# Fitting a minibinder to a DUF3575 protein

The surface this binder covers, on a DUF3575 domain-containing protein from Bacteroidales, is made of strands bordered by loops and a short helix. It displays methionines and aromatic rings among scattered charges.

Target sequence: MTMVRTILLLVFACISMSSYSQSTGGGVYVFERAYDANGNETKDDGAHPQKIMVTVVSMFGCNASYLEYNHIVGMWPSAYSAMTFNHAGVNNGWHIFRLDLGMMGTNFLYVYRDYSRVRVAMSFYKGKFYQYRKFIEGEDINTIPTR

Starting minibinder, 82 residues: MKEAIKDLYLTIKDAIRRNESISKEEFLEKAKAVLPYLDENRREQIEDFISKVEKLPEDTVSVEILKAFIFGVLFPAYEKNQ

Predicted complex (target, then binder):
Amino acid sequence: MTMVRTILLLVFACISMSSYSQSTGGGVYVFERAYDANGNETKDDGAHPQKIMVTVVSMFGCNASYLEYNHIVGMWPSAYSAMTFNHAGVNNGWHIFRLDLGMMGTNFLYVYRDYSRVRVAMSFYKGKFYQYRKFIEGEDINTIPTR
Amino acid sequence: MKEAIKDLYLTIKDAIRRNESISKEEFLEKAKAVLPYLDENRREQIEDFISKVEKLPEDTVSVEILKAFIFGVLFPAYEKNQ
Repeated sequence: MTMVRTILLLVFACISMSSYSQSTGGGVYVFERAYDANGNETKDDGAHPQKIMVTVVSMFGCNASYLEYNHIVGMWPSAYSAMTFNHAGVNNGWHIFRLDLGMMGTNFLYVYRDYSRVRVAMSFYKGKFYQYRKFIEGEDINTIPTR
Repeated sequence: MKEAIKDLYLTIKDAIRRNESISKEEFLEKAKAVLPYLDENRREQIEDFISKVEKLPEDTVSVEILKAFIFGVLFPAYEKNQ
């Protein structure tokens, strides 16, 4: 019991520290590069959002949603549409977040330790993944290609 | 065609907003209705998703599954028509 309480307190402290440090780590990301299933750069197929919002919610998880106007339905995305991924580990500077949907597959979001890059690997991408760079202050987000 | 895509999107968006699952029957009916209006790549992704939903043991589609569908499959629903 004492060990479990100590672990919970450490987790709470990490959440607080991460929230404090996350003020510069979360935000808007724009598509940068596509990778094939072998990890090699490949041509962009456009089968992914061009702009996303990623919010790291401590060491427990992060939320991800798209930030594109949907011309078919004439709407902006809802805040309620955000997926929630759970923290699953760290590898070579990448924080790994996982969303396990059972038979629908396992989905991954990777956030680099300095928050400069995000990689999105949904199960229906079949091994391909898309790298996003953090939106740079002074950029016009509306001039970044979406086609 | 555009009405089918809009109907599917709004149904899912409303379910997500209310934090409510939708019936498997309703999801499958509406998702299949969109297929004729999509280019081959988008159609393949939705068909794959539909196939997996058909195999779920539950008779509902959870909000978390709906969020994944709208993010990665339905959101980039570009009409690639001629």

All structures and binding effects here are computed, and none is an experimental result. Each mutant is built on and compared with the baseline, the best design so far. Residues belong to the binder unless identified as the target's.

## Helices 3 and 4 and the hydrophobic surface

Q: What do p.Lys55Phe and p.Gly72Leu do to the starting design?

A: Predicted binding is far weaker. Originally, Lys55 grazes target Met103, and Gly72 lies near target Ala47, Phe124 and Tyr125. Leucine may not fit where glycine does, but the mutant cannot be placed reliably on the target, leaving the cause open.

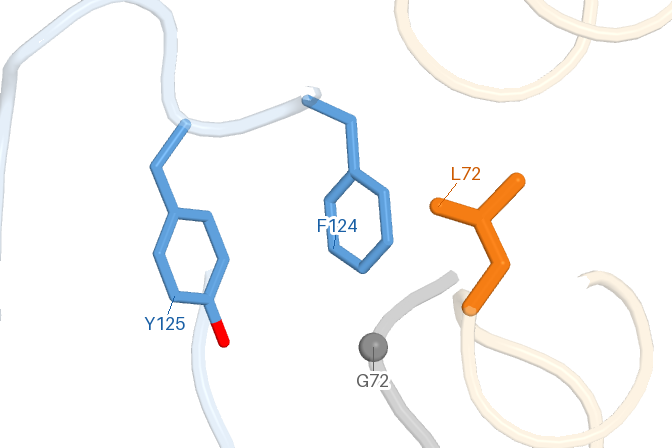
The p.Gly72Leu substitution beside target Phe124 and Tyr125, with the old residue gray, the new one orange and target residues blue. These views use one predicted model apiece and draw its polar contacts as dashes; the discussion ignores those that don't recur across predictions.

Q: How does p.Arg42His, in helix 3, fare?

A: It is predicted to improve binding greatly and becomes the baseline. Both side chains rest against target Ala47, so the local contact does not explain the gain. In helix 1, Tyr9 gains a hydrogen bond and Lys13 a salt bridge to target Glu68, while packing against target Ile72 and Val73 disappears. The benefit may come from this resettling.

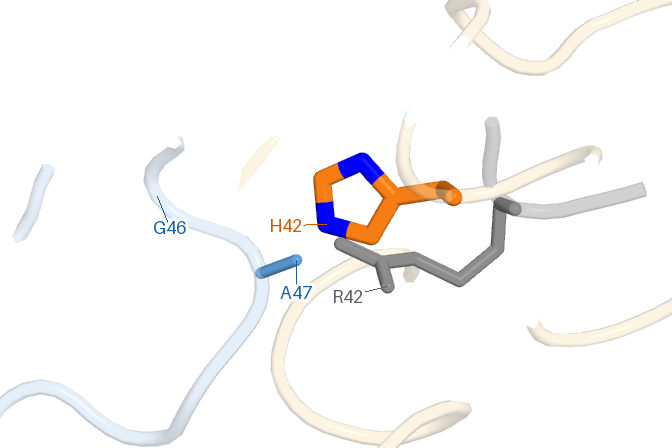
The p.Arg42His substitution beside target Gly46 and Ala47.

Q: What follows from p.Ile16Val with p.Phe49Arg?

A: The pair is expected to reduce affinity sharply. Val16 still touches target Ser81. Phe49 lies against target Met104 and Phe124, whereas Arg49 trades the methionine packing for a backbone hydrogen bond. The binder shifts and helix 1 loses its bonds to target Tyr66 and Glu68. A charge may suit this greasy patch poorly, though neither substitution is tested alone.

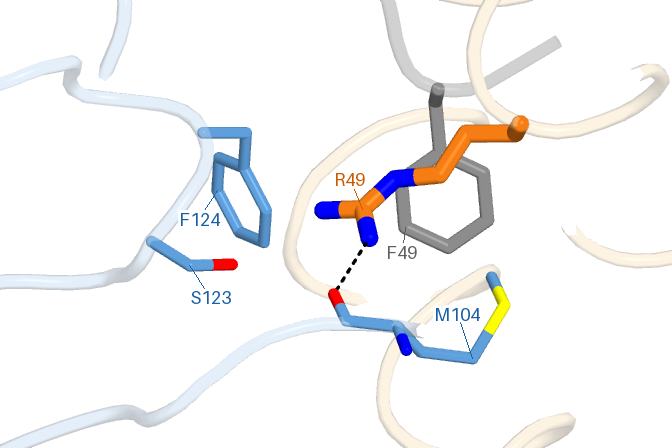
The p.Phe49Arg substitution with target Met104, Ser123 and Phe124.

Q: What about p.Ala68Val and p.Phe75His, both in helix 4?

A: They are expected to hurt considerably. Val68 presses against target Met83, Leu101, Met122 and Phe124, which alanine only brushes. His75 hydrogen-bonds to target Glu68 but loses phenylalanine's contact with target Leu67, and the Lys13 salt bridge disappears. The added packing could reflect crowding by the branched valine.

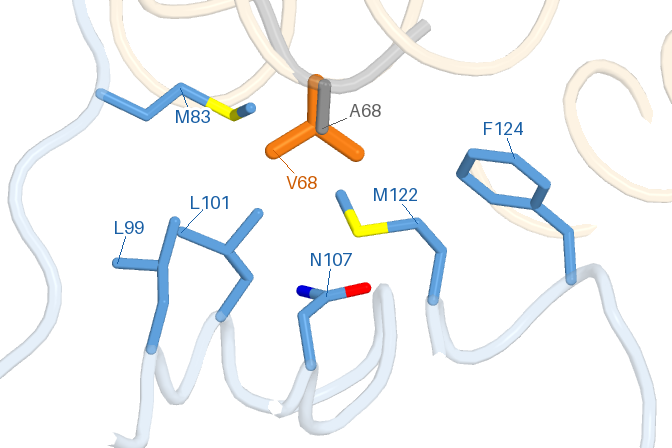
The p.Ala68Val substitution among target Met83, Leu101, Met122 and Phe124.

Q: How does helix 3 respond to p.Asp48Glu and p.Lys52Arg?

A: Predicted binding is stronger, and both join His42 in the baseline. Asp48 merely touches target Lys126; the longer glutamate forms a salt bridge with it and reaches target Phe124. Arg52 keeps lysine's contact with target Met104, adds packing against target Ser123 and Phe124, and hydrogen-bonds to that serine and the backbones of target Met104 and Ser123. Greater reach with unchanged charges probably helps, although each substitution's share is unknown.

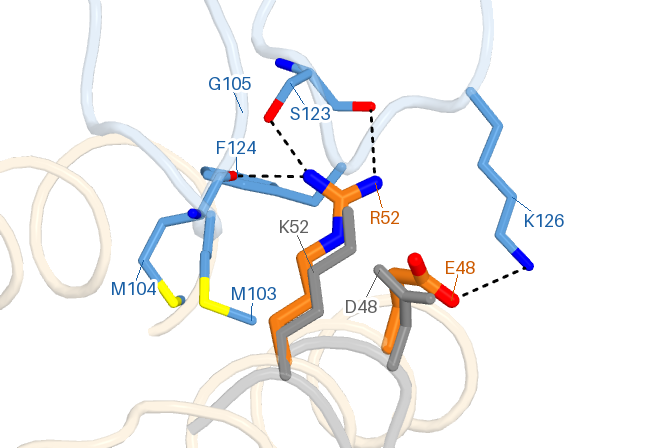
The p.Lys52Arg and p.Asp48Glu substitutions with target Met104, Ser123, Phe124 and Lys126.

## Helices 1 and 4 around target Tyr66 and Glu68

Q: What happens with p.Ile70Asp and p.Phe75His?

A: Together they are predicted to impair binding. Asp70 touches target Tyr66 as isoleucine does, but sets a charge against the ring. His75 contacts target Pro49 and Tyr66, giving up target Leu67 and Glu68. Losing hydrophobic cover may be costly, and the Glu48 salt bridge also goes.

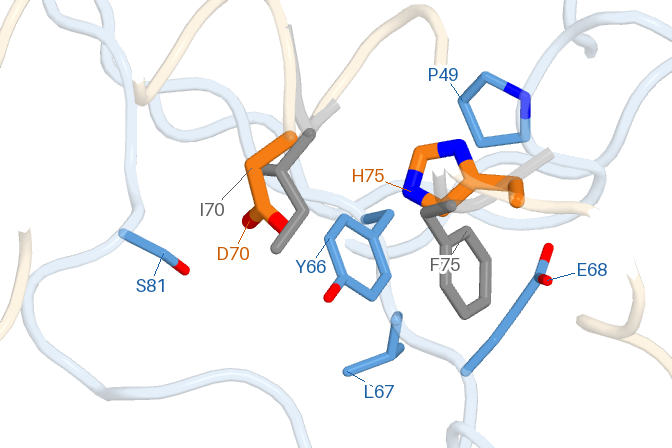
The p.Phe75His and p.Ile70Asp substitutions near target Pro49, Tyr66, Leu67 and Glu68.

Q: And if p.Ile70Asp is paired with p.Glu79Arg?

A: Predicted binding is weaker. Asp70 adds a hydrogen bond to target Tyr66. Glu79 hardly reaches the target, whereas Arg79 bonds to the backbones of target Gly46 and His48 and forms a salt bridge with target Glu68. Lys13 loses that same partner, suggesting that the two positive charges compete.

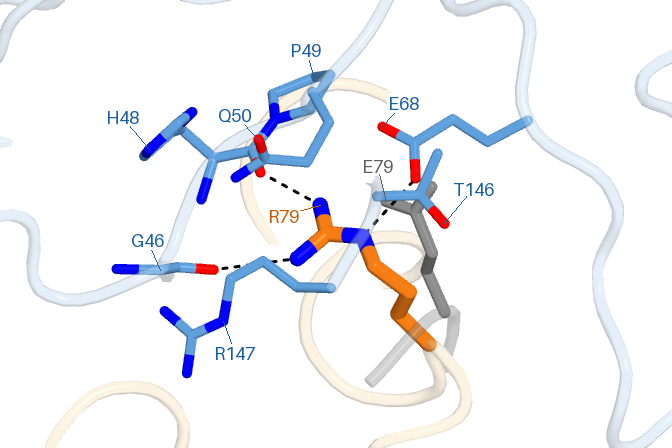
The p.Glu79Arg substitution with target Gly46, His48, Glu68 and Arg147.

Q: What is the effect of p.Lys13Trp with p.Asn41Arg?

A: This mutant is expected to have much lower affinity. Arg41, in helix 3, reproduces asparagine's contacts with target Asp45. Trp13 leans on target Pro77 but cannot form lysine's salt bridge, and Tyr9 exchanges its bonds to target Tyr66 and Glu68 for one to target Asn70. Disruption of this polar network is a plausible cause.

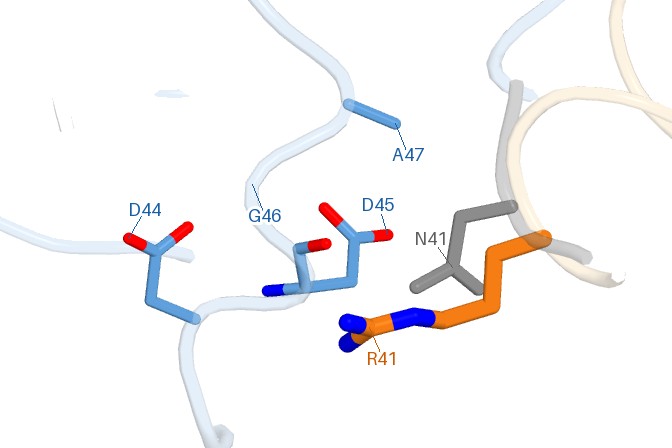
The p.Asn41Arg substitution beside the target loop from Asp44 to Ala47.

Q: How does p.Asp14Asn affect the design?

A: Predicted binding is essentially unchanged, and the baseline keeps Asp14. Neither side chain makes a lasting contact with the target, which probably explains why removing the charge matters little.

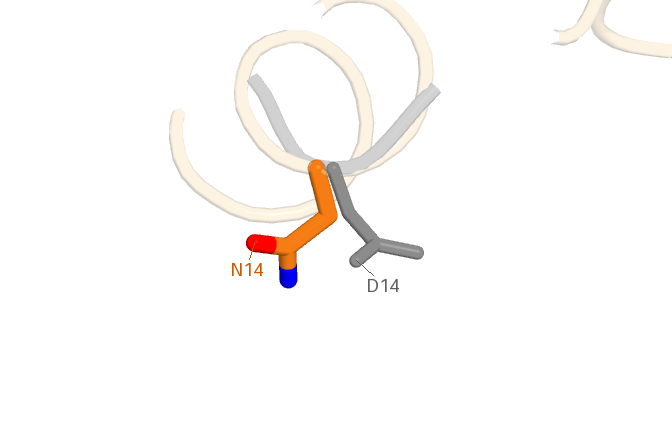
The p.Asp14Asn substitution, with no target residue close enough to draw.

Q: What comes of p.Arg17Ala with p.Phe75His?

A: They are expected neither to help nor to hurt, and are not kept. Ala17 preserves arginine's contact with target Tyr80. His75 stays against target Tyr66 and replaces phenylalanine's other packing with a hydrogen bond to the backbone of target Leu67. Histidine thus seems tolerable here, so the earlier losses cannot simply be blamed on it.

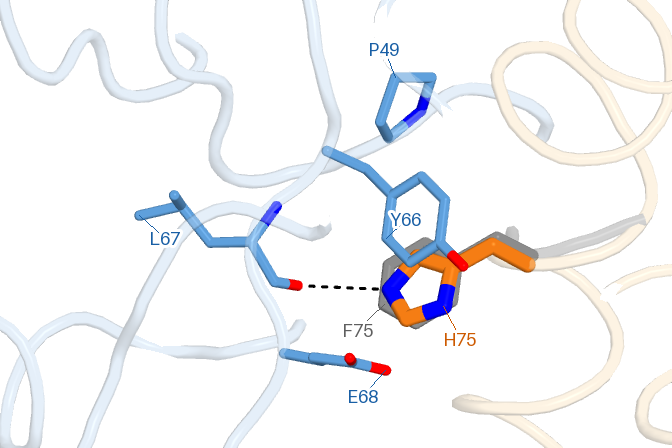
The p.Phe75His substitution with target Pro49, Tyr66, Leu67 and Glu68.

Q: How do p.Lys13Thr and p.Ile70Asp perform together?

A: They are expected to reduce affinity. Asp70 gains hydrogen bonds to target Tyr66 and Ser81, but the short, neutral Thr13 only skims the surface. Target Glu68 loses both its salt bridge and its bond to Tyr9, and the new hydrogen bonds apparently do not compensate.

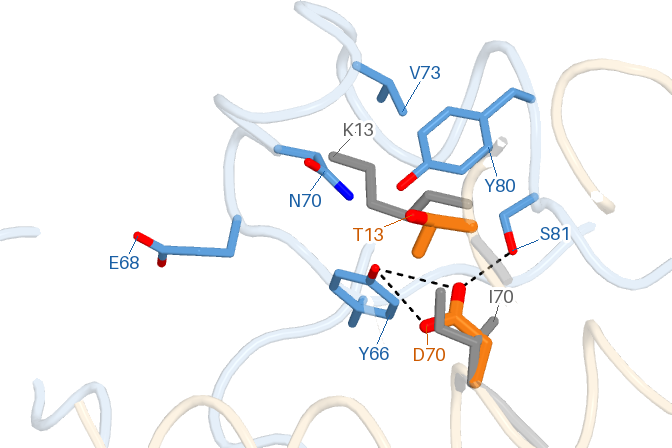
The p.Lys13Thr and p.Ile70Asp substitutions near target Tyr66, Glu68 and Ser81.

## The target's loops and short helix

Q: What do p.Val73Ile and p.Glu79Arg do in helix 4?

A: They are predicted to impair binding severely. Val73 touches target Phe124, yet the larger isoleucine finds no stable contact. Arg79 bonds to the backbone of target Gly46. Helix 1 abandons target Glu68 for target Val73 and Met75, which suggests a less favorable seating.

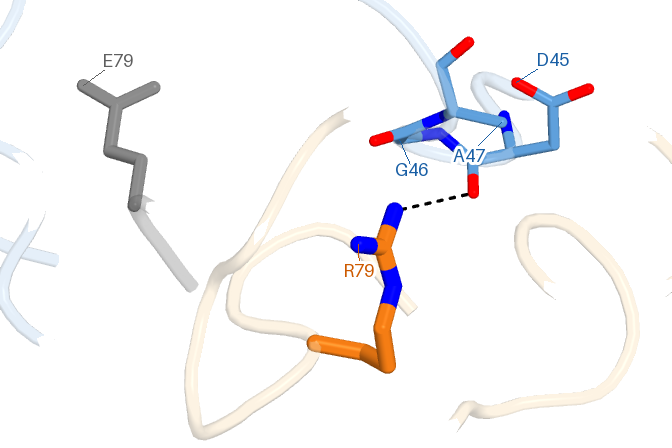
The p.Glu79Arg substitution near target Asp45, Gly46 and Ala47, with the old binder laid onto the new pose.

Q: What results from p.Glu48Asp with p.Pro76Gly?

A: Predicted binding is much weaker. The shorter Asp48 loses the salt bridge to target Lys126 and the contact with target Phe124. Glycine gives up proline's packing against target His48 and Pro49, and may loosen helix 4. Helix 1 also releases target Glu68. Either substitution could contribute.

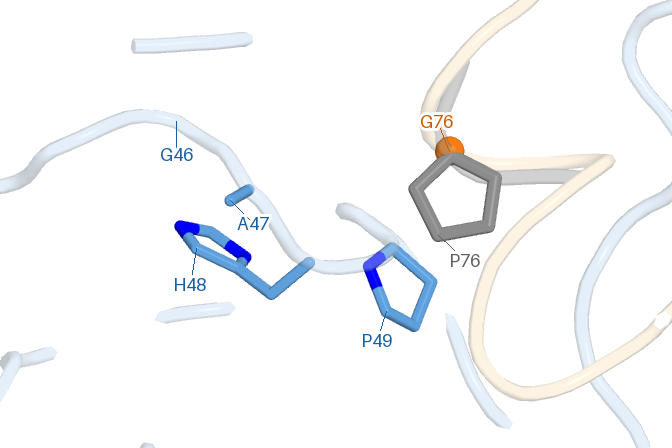
The p.Pro76Gly substitution beside target His48 and Pro49.

Q: How does the design take p.Arg52Phe and p.Ala68Ile?

A: The pair is expected to hurt greatly. No dependable bound arrangement emerges, so the new contacts are unknown. Phenylalanine cannot supply arginine's hydrogen bonds to target Met104 and Ser123, and isoleucine may crowd position 68, as suspected for valine.

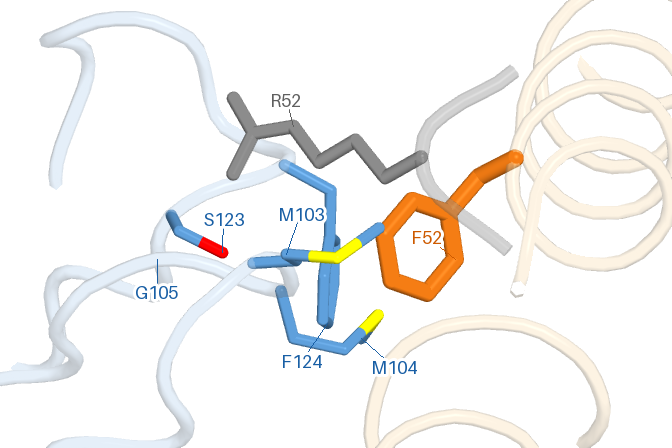
The p.Arg52Phe substitution with target Met104, Ser123 and Phe124.

Q: What does p.Gln45Met do in helix 3?

A: It leaves predicted binding about level, so Gln45 stays. Both residues touch target Tyr125, while methionine replaces a hydrogen bond to the backbone of target Ala47 with packing against that residue. The trade appears roughly even.

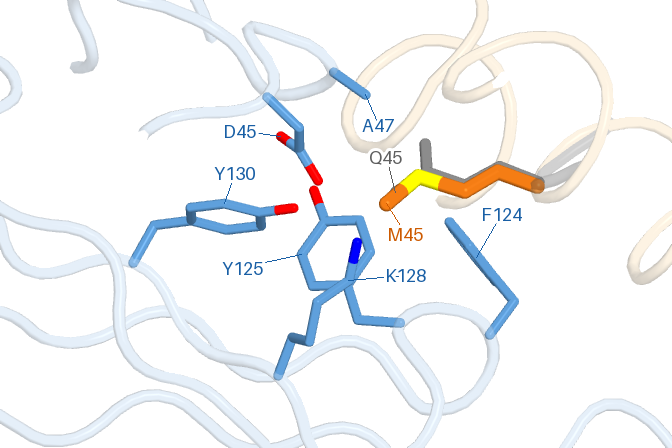
The p.Gln45Met substitution near target Ala47 and Tyr125.

Q: What does p.Glu79Arg do alone?

A: It is expected to reduce affinity sharply. Where glutamate makes only glancing contact, arginine bonds to the backbones of target Gly46, His48, Thr146 and Arg147 and forms a salt bridge with target Glu68. Tyr9 and Lys13 both lose that glutamate. Every Arg79 mutant lacks the Lys13 bridge, even when arginine does not take it over, so disturbance of helix 1 fits better than direct competition alone.

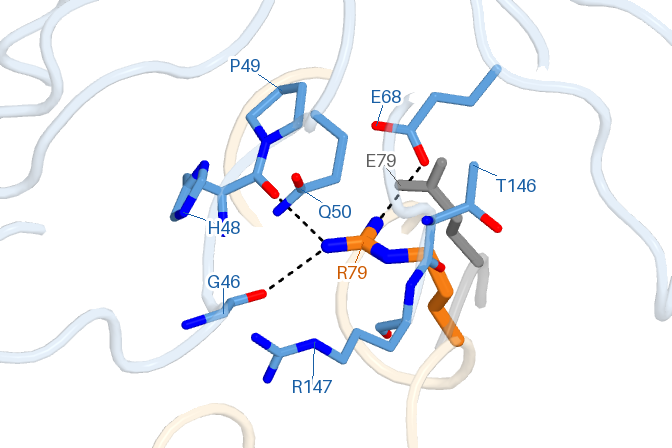
The p.Glu79Arg substitution among target Gly46, His48, Glu68, Thr146 and Arg147.

## The whole interface

The best design carries p.Arg42His, p.Asp48Glu and p.Lys52Arg. Its interface is modelled with confidence, and its predicted binding is far stronger than the starting design's.

Final sequence: MKEAIKDLYLTIKDAIRRNESISKEEFLEKAKAVLPYLDENHREQIEEFISRVEKLPEDTVSVEILKAFIFGVLFPAYEKNQ

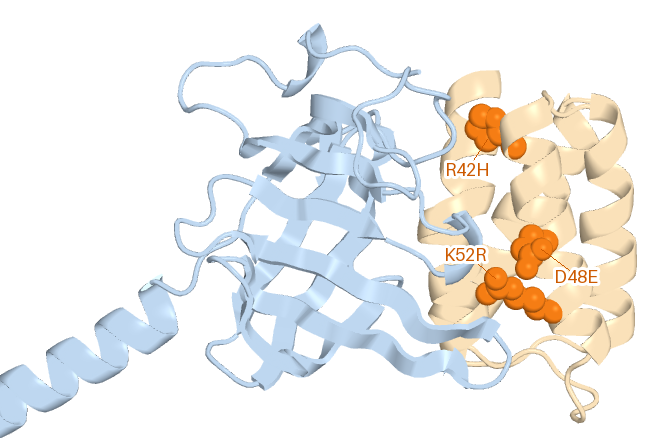
The final complex, with the target pale blue, the binder pale orange and side chains that differ from the start as orange spheres.

The predictions favor a hydrophobic center with well-placed polar contacts around it. Phe71, never varied, lies across target Pro49, Ile52, Tyr66, Met83, Val120 and Met122. Ile70 and Phe75 cover target Tyr66, and Pro76 meets target His48 and Pro49. Phe49, Val53, Leu56 and Ile65 gather around target Met104, while Val73 touches target Phe124.

Around that center, they favor histidine at 42 beside target Gly46 and Ala47, a long acidic side chain at 48 for target Lys126, and arginine at 52 for target Ser123 and the neighboring loop backbone. They also favor keeping Tyr9 and Lys13 bonded to target Glu68. Positions 14, 17 and 45 appear to tolerate the substitutions tried, as does 75 in one pairing.

The clearest thing they disfavor is arginine at 79, despite its added contacts. On evidence from paired substitutions only, they also argue against bulk at 68 or 72, charge at 49 or 70, and glycine at 76. A new contact on this surface has to be weighed against the contacts it displaces.